# Side-chain swaps in a nanobody against a Paenibacillus acyl carrier protein

A leucine in a loop of the target, an acyl carrier protein from Paenibacillus, is the meeting point for the CDR1 and CDR2 loops of the starting nanobody. Beside it lie nonpolar helical side chains and several acidic residues. All structures and binding effects described here are computed, and none is measured.

Target sequence: MEYITQTKICEKLKRILKDENIVGQEHLADVSVFANLMEQYGMDSMGLIRFIVAIEEYFQIEFQDEQLLPEWFATIHDISELVMNCLELQQKR

Starting nanobody: QVQLVESGGGLVQVGGSLRLSCVVSGSVRTMLLTGWYRQAPGKRREMVADIVLLIMTNYAGSVKGRFTISRDNAKKTSYLQMNNVKPEDTGVYYCRLYSRREYWGQGTQVTVSS

Predicted starting complex, target first:
Amino acid sequence: MEYITQTKICEKLKRILKDENIVGQEHLADVSVFANLMEQYGMDSMGLIRFIVAIEEYFQIEFQDEQLLPEWFATIHDISELVMNCLELQQKR
Amino acid sequence: QVQLVESGGGLVQVGGSLRLSCVVSGSVRTMLLTGWYRQAPGKRREMVADIVLLIMTNYAGSVKGRFTISRDNAKKTSYLQMNNVKPEDTGVYYCRLYSRREYWGQGTQVTVSS
């Protein structure tokens, strides 16, 4: 369950990067989920903010202040773990 | 309703210091960007400093080494420490918040006198 969900989250994160023009389009075909987005794909600080907003909007989640460290948003894999945790917490009442 | 309330503005001598504060009141989502902008008479509003996420700070070249931005997330407060002020620092200073949408304060006047 969680593995399948994380894989789909990563696929959606790649789609968001493309649809919101956050990184160069030529990089998106082979984006590694472990590659550093700012260092390897040129995402700047405002790109990161736009990405976070789009993620929160698509998944209907809200990242907490403690999660807003730039290194925790470094890769698609890192971000997918944050998203998955937020979704799991929403499912618990 | 979200409101940004600036304080700490006023008259300061050239070479002096001033600390601006901006308190966010109301129910606001996670603060993704907090910042300070300024506008001198007849000029466009310009960025002075901001913090993106928790720790990514940016400064205008004209204030680097003289101004320091900081924030206290528990108090929902942003600060601008202005040191070694110059006449060109005169203007209205506006607090900016980005939290799913953009919010601005009403501004506080800073006047640098010789």

Residues are numbered sequentially along each chain, without an antibody numbering scheme. Each design makes swaps in the template, the best nanobody so far, and is compared with it.

## p.Thr30Ser and p.Val52Trp

Binder Thr30, in CDR1, hydrogen-bonds to the backbone of target Phe63 and touches Leu68, the loop leucine. Binder Val52, in CDR2, rests against target Ser45 and Ile49. With both swaps, predicted affinity falls. The complex cannot be modelled reliably, so the new contacts are unknown. Tryptophan may be too bulky against the helix, but its effect cannot be separated from that of serine.

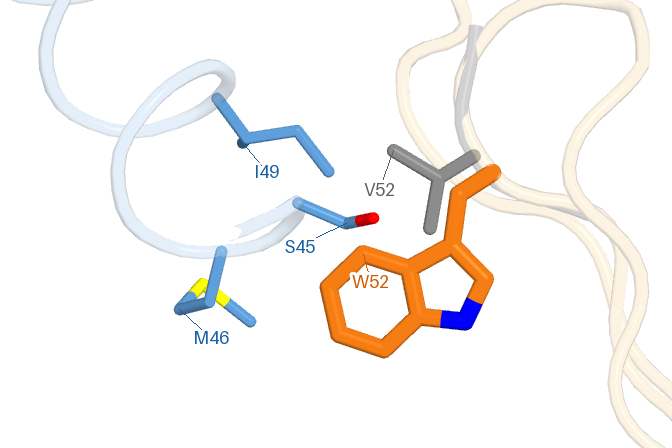
The p.Val52Trp swap near target Ser45, Met46 and Ile49, with the old side chain in gray, the new one in orange and target residues in blue. Each close-up shows one of several predicted models, with close polar atoms joined by dashes; the text follows the consensus of the predictions, so the two can differ.

## p.Leu32Ile and p.Arg100Lys

Binder Leu32, in CDR1, contacts target Ile49, Ile52 and Leu68, while Arg100, in CDR3, grazes target Glu56 and Glu57. The design is expected to be a weaker binder, and its placement is uncertain. Both swaps preserve chemical character, so isoleucine's earlier branch or lysine's shorter reach could be responsible.

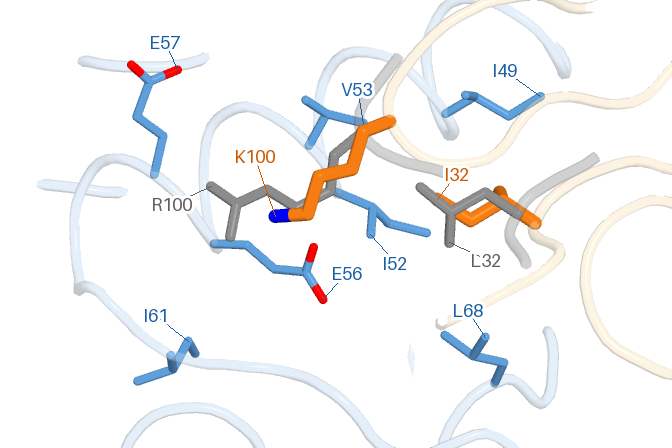
The p.Leu32Ile and p.Arg100Lys swaps with target Ile49, Ile52, Glu56, Glu57 and Leu68.

## p.Thr30Arg

Arginine replaces the binder threonine that contacts target Phe63 and Leu68. Predicted binding is essentially unchanged, and the template stays. Arg30 forms a salt bridge with target Glu56 but gives up threonine's contacts, and binder Leu32 loses target Ile52 and Leu68. These losses probably offset the new charge pair.

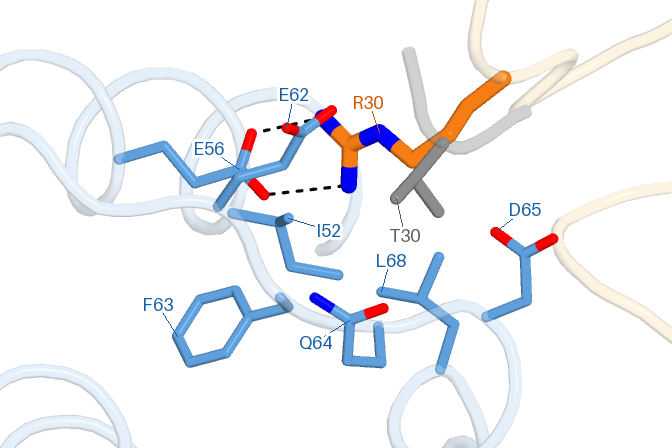
The p.Thr30Arg swap with target Glu56, Phe63 and Leu68.

## p.Leu53Ile

Binder Leu53, in CDR2, lies against target Leu48, Ile52, Leu68 and Pro70. Its isomer makes little difference to predicted affinity and is not kept. Ile53 trades target Ile52 for Leu69, which suggests that this nonpolar patch accommodates either shape.

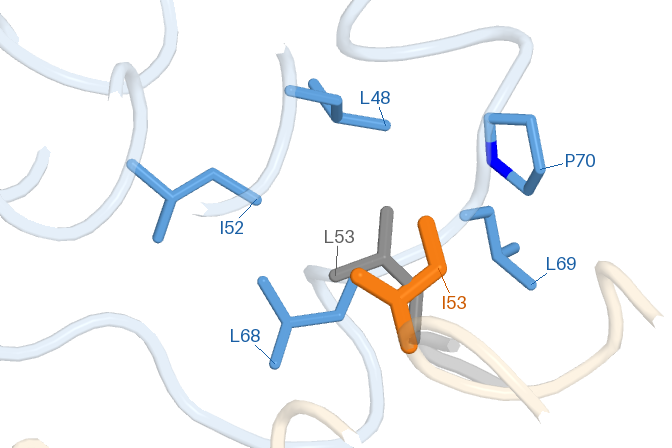
The p.Leu53Ile swap with target Leu48, Ile52, Leu68, Leu69 and Pro70.

## p.Thr30Asn

Asparagine replaces binder Thr30, the partner of the target's Phe63 backbone and Leu68. Predicted affinity rises, and the design becomes the template. Asn30 keeps both contacts and adds a hydrogen bond to target Glu56. The backbone of binder Met31 now bonds to target Asp65, and binder Leu54 reaches target Glu66. The amide seems to engage Glu56 without giving up the loop, as arginine does.

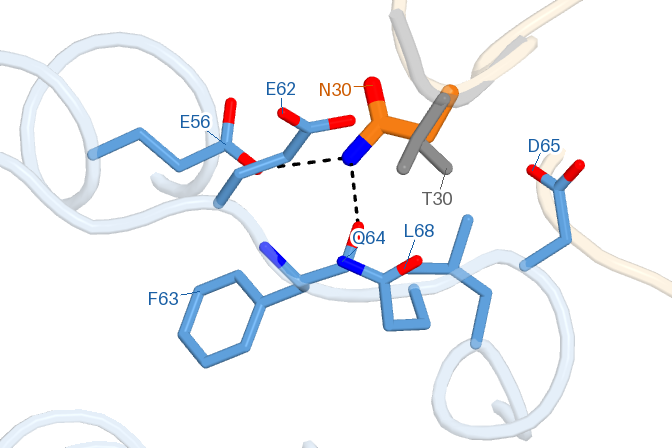
The p.Thr30Asn swap with target Glu56, Phe63, Asp65 and Leu68.

## p.Arg29Ser

Binder Arg29, in CDR1, lies along target Glu62 and forms a salt bridge with it. Serine is predicted to improve binding and is carried forward. Ser29 still touches Glu62, without the bridge. In the binder's framework, Arg71 gains a salt bridge to target Asp65 and Asn73 touches the same residue, while binder Tyr98 reaches target Met46. Binder Asn30 and Leu54 lose target Leu68 and Glu66, respectively. A smaller side chain may let the nanobody settle differently, outweighing the lost charge pair.

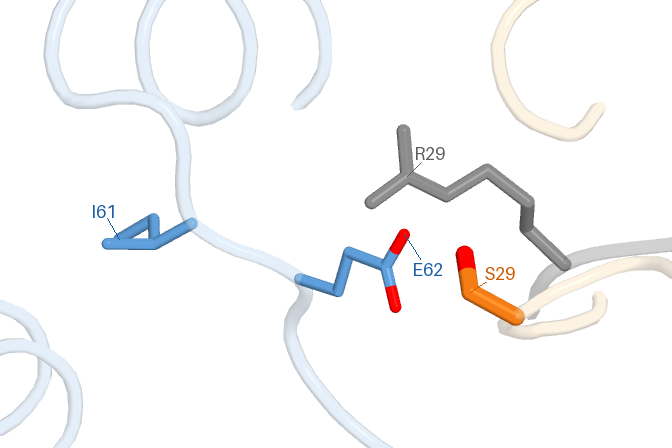
The p.Arg29Ser swap with target Ile61 and Glu62.

## p.Ile55Thr

Binder Ile55, in CDR2, rests on target Pro70. The swap brings a predicted gain and enters the template. Thr55 only brushes Pro70. Binder Asn30 and Leu54 recover target Leu68 and Glu66, but Arg71 and Asn73 release target Asp65, and Arg100 loses a contact with target Glu56. These exchanges do not clearly explain the result, although a polar side chain may suit a partly exposed position.

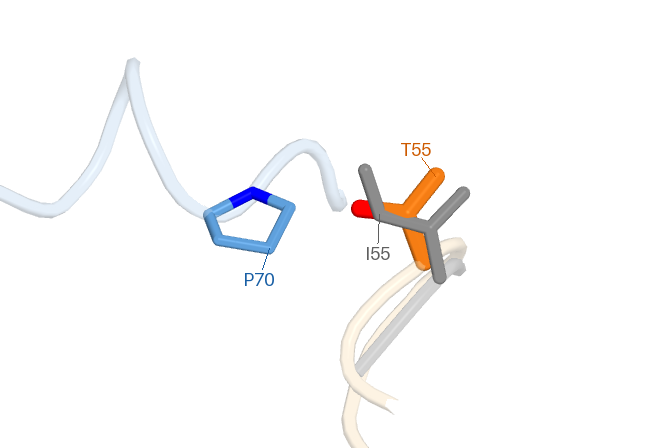
The p.Ile55Thr swap beside target Pro70.

## p.Arg96Gly and p.Tyr98Leu

In the binder's CDR3, Arg96 lightly touches target Met46, and Tyr98 contacts target Ile49. Together the swaps cause a large predicted loss. Leu98 keeps Ile49, Gly96 has no lasting target contact, and binder Leu32 loses target Ile52. Glycine might loosen the base of CDR3, but neither swap is tested alone.

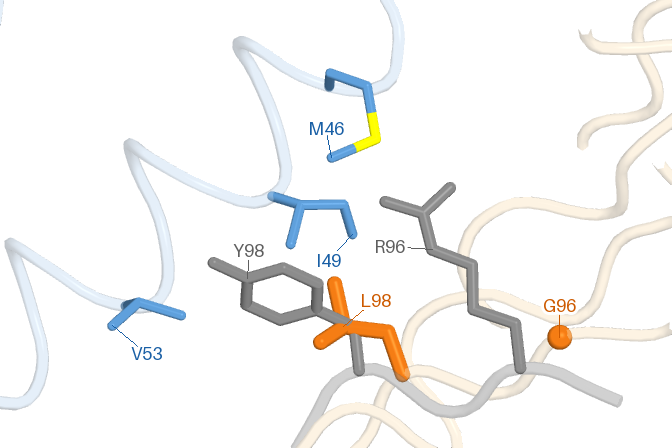
The p.Tyr98Leu and p.Arg96Gly swaps with target Met46, Ile49 and Val53.

## p.Asn30Thr

This swap restores the original threonine in place of binder Asn30, which bonds to target Glu56 and the Phe63 backbone and touches Leu68. The design is a poorer predicted binder, so asparagine stays. Thr30 holds Phe63 and Leu68 and touches Asp65, but the Glu56 bond disappears, as does the bond from binder Met31 to target Asp65. The reversal supports the inference that these hydrogen bonds underlie asparagine's advantage.

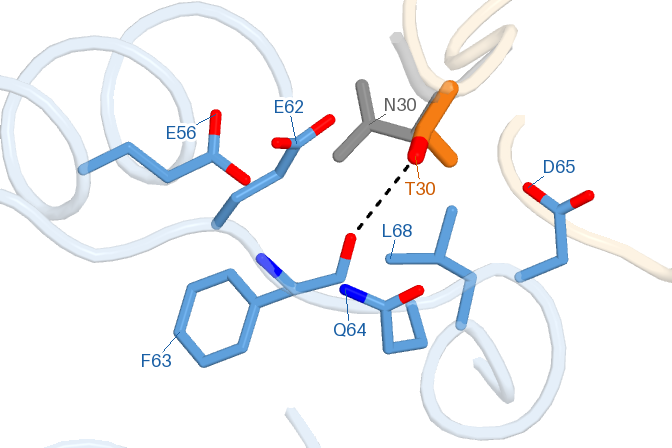
The p.Asn30Thr swap with target Glu56, Phe63, Asp65 and Leu68.

## p.Val28Ile and p.Tyr98Val

Binder Val28, in CDR1, makes no persistent target contact, and Tyr98 lies against target Ile49. The pair is expected to give a stronger binder, and both swaps join the template. Ile28 also stays clear of the target, while Val98 keeps Ile49. Binder Leu33 shifts from target Ile49 to Met46, Arg71 regains its bridge to target Asp65, and Arg100 contacts target Glu56, although Asn30 loses target Leu68. A compact residue at position 98 may allow a closer fit, but Ile28 could contribute indirectly.

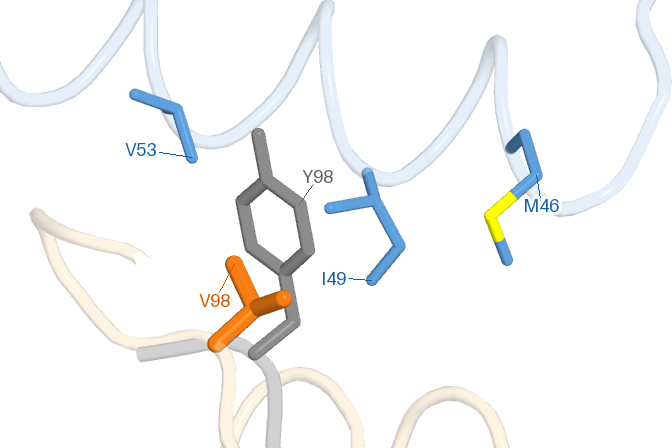
The p.Tyr98Val swap with target Met46, Ile49 and Val53.

## p.Leu32Arg and p.Thr55Tyr

Binder Leu32 now contacts target Ile52 and Leu68, and Thr55 skims target Pro70. Predicted affinity falls sharply with these swaps, and no dependable binding geometry emerges. Placing a charge among nonpolar side chains is a plausible cause, though the bulk of Tyr55 may also matter.

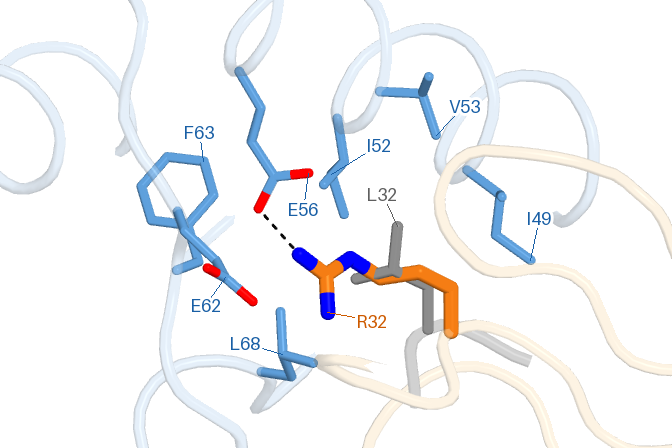
The p.Leu32Arg swap with target Ile49, Ile52, Glu56 and Leu68.

## p.Leu32Asp

Aspartate replaces the binder leucine that lies against target Ile52 and Leu68. This single swap is predicted to impair binding severely, and the nanobody's position becomes uncertain. A carboxylate here would probably lose water without finding a partner, and nearby target Glu56 could repel it.

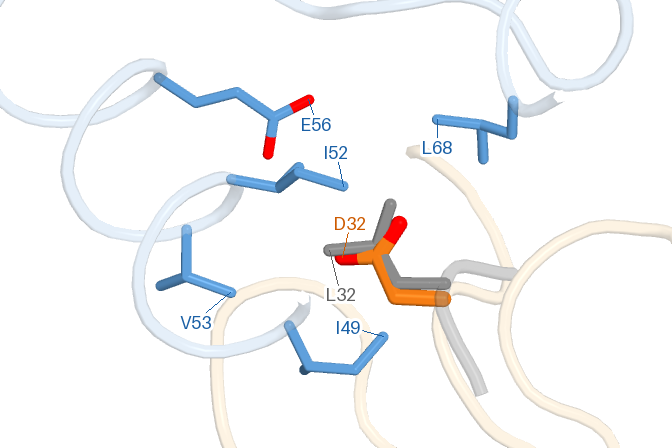
The p.Leu32Asp swap with target Ile49, Ile52, Glu56 and Leu68.

## p.Met56Tyr and p.Val98Phe

Binder Met56, in CDR2, contacts target Met38, Ser45 and Pro70, and Val98 contacts target Ile49. The aromatic pair yields a predicted loss. Tyr56 keeps Met38 and Pro70 but loses Ser45. Phe98 spreads across target Met46, Ile49 and Val53, and binder Leu33 moves from Met46 back to Ile49. Either rigid ring may fit less well than the residue it replaces, despite the wider reach of Phe98.

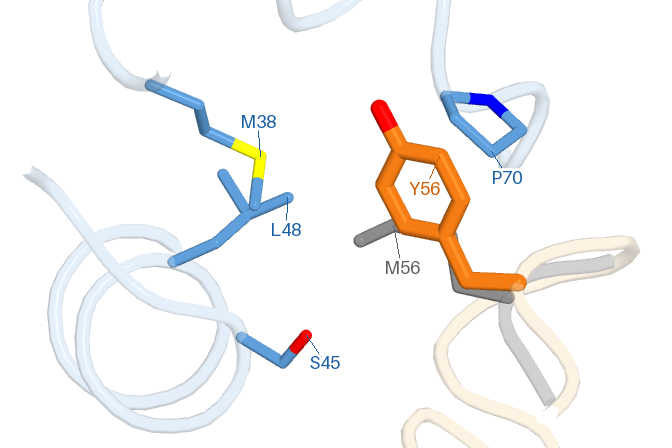
The p.Met56Tyr swap with target Met38, Ser45, Leu48 and Pro70.

## p.Asn58Gln

Binder Asn58, in CDR2, makes only glancing contact with target Ser45. Predicted affinity holds about level with glutamine, which is not adopted. Gln58 touches Ser45 just as lightly, so the longer amide apparently finds no new partner.

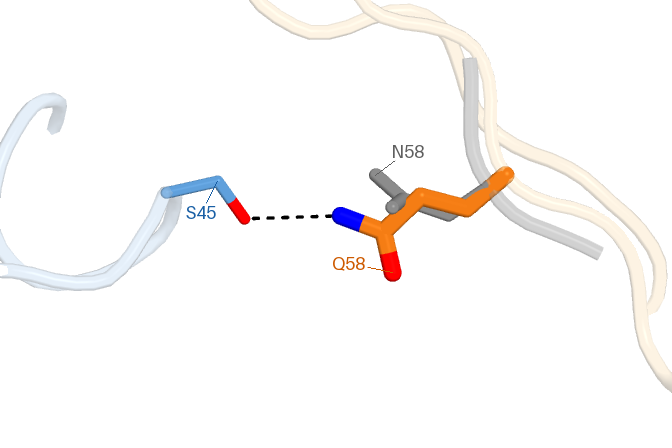
The p.Asn58Gln swap near target Ser45.

## p.Leu54Ile

Binder Leu54, in CDR2, lies against target Asp65, Leu68 and Leu69, and its backbone hydrogen-bonds to that of Leu68. With isoleucine, the nanobody is expected to be a weaker binder, so leucine remains. Ile54 keeps the backbone bond and both leucine contacts but loses Asp65, and binder Val98 loses target Ile49. Branching nearer the backbone may alter how CDR2 sits on the target loop.

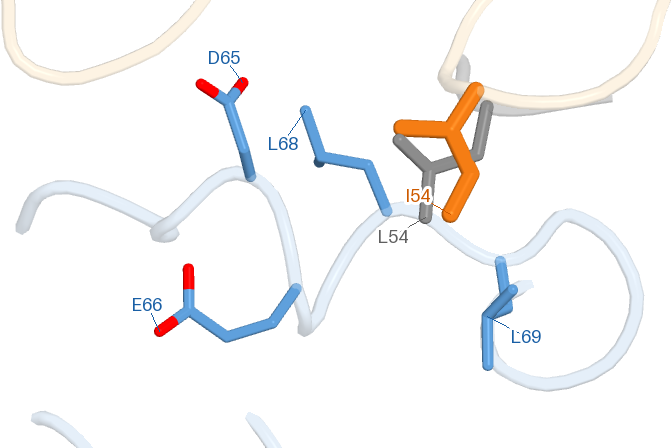
The p.Leu54Ile swap with target Asp65, Glu66, Leu68 and Leu69.

## p.Asp50Glu

Binder Asp50, in CDR2, has no sustained contact with the target. Glutamate leaves predicted binding much the same, and the template is retained. Glu50 does not engage the target either, which probably explains the lack of effect.

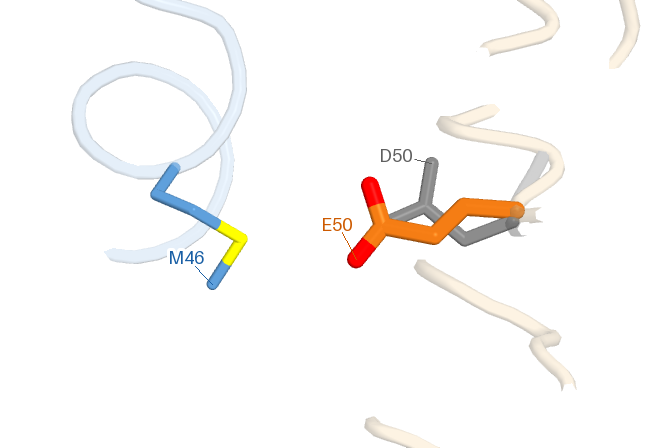
The p.Asp50Glu swap with target Met46.

## The final design and its interface

The best design carries p.Val28Ile, p.Arg29Ser, p.Thr30Asn, p.Ile55Thr and p.Tyr98Val. It is a far better predicted binder than the starting nanobody, and its interface is modelled with confidence.

Final nanobody: QVQLVESGGGLVQVGGSLRLSCVVSGSISNMLLTGWYRQAPGKRREMVADIVLLTMTNYAGSVKGRFTISRDNAKKTSYLQMNNVKPEDTGVYYCRLVSRREYWGQGTQVTVSS

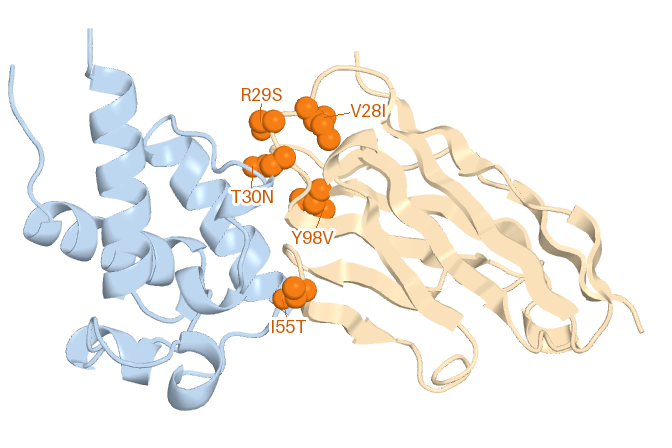
The final complex, with the target in pale blue, the binder in pale orange and side chains that differ from the start as orange spheres.

The predictions favor a nonpolar center built around target Leu68. Binder Leu32 and Leu53 share that residue and target Ile52, while binder Leu54 lies along the target loop and bonds to its backbone. Position 53 also accepts isoleucine, whereas position 54 prefers leucine. Binder Leu33, Val52, Met56 and Val98 cover the adjoining helical surface, including target Met46, Ile49 and Pro70.

At the acidic edge, the predictions favor asparagine at binder position 30, linking target Glu56 to the Phe63 backbone, and small polar serine at 29. Threonine likewise suits position 55, at the margin beside target Pro70. In the final model, binder Arg71 and Lys76 pair with target Asp65, and Arg100 with target Glu56 and Glu57, although an added salt bridge alone does not ensure a predicted gain.

The clearest thing to avoid is a charge at binder position 32, shown directly for aspartate and suggested for arginine. New aromatic rings at 52, 55, 56 or 98 and glycine at 96 also accompany predicted losses, but each appears only alongside another swap, so those cautions are less certain.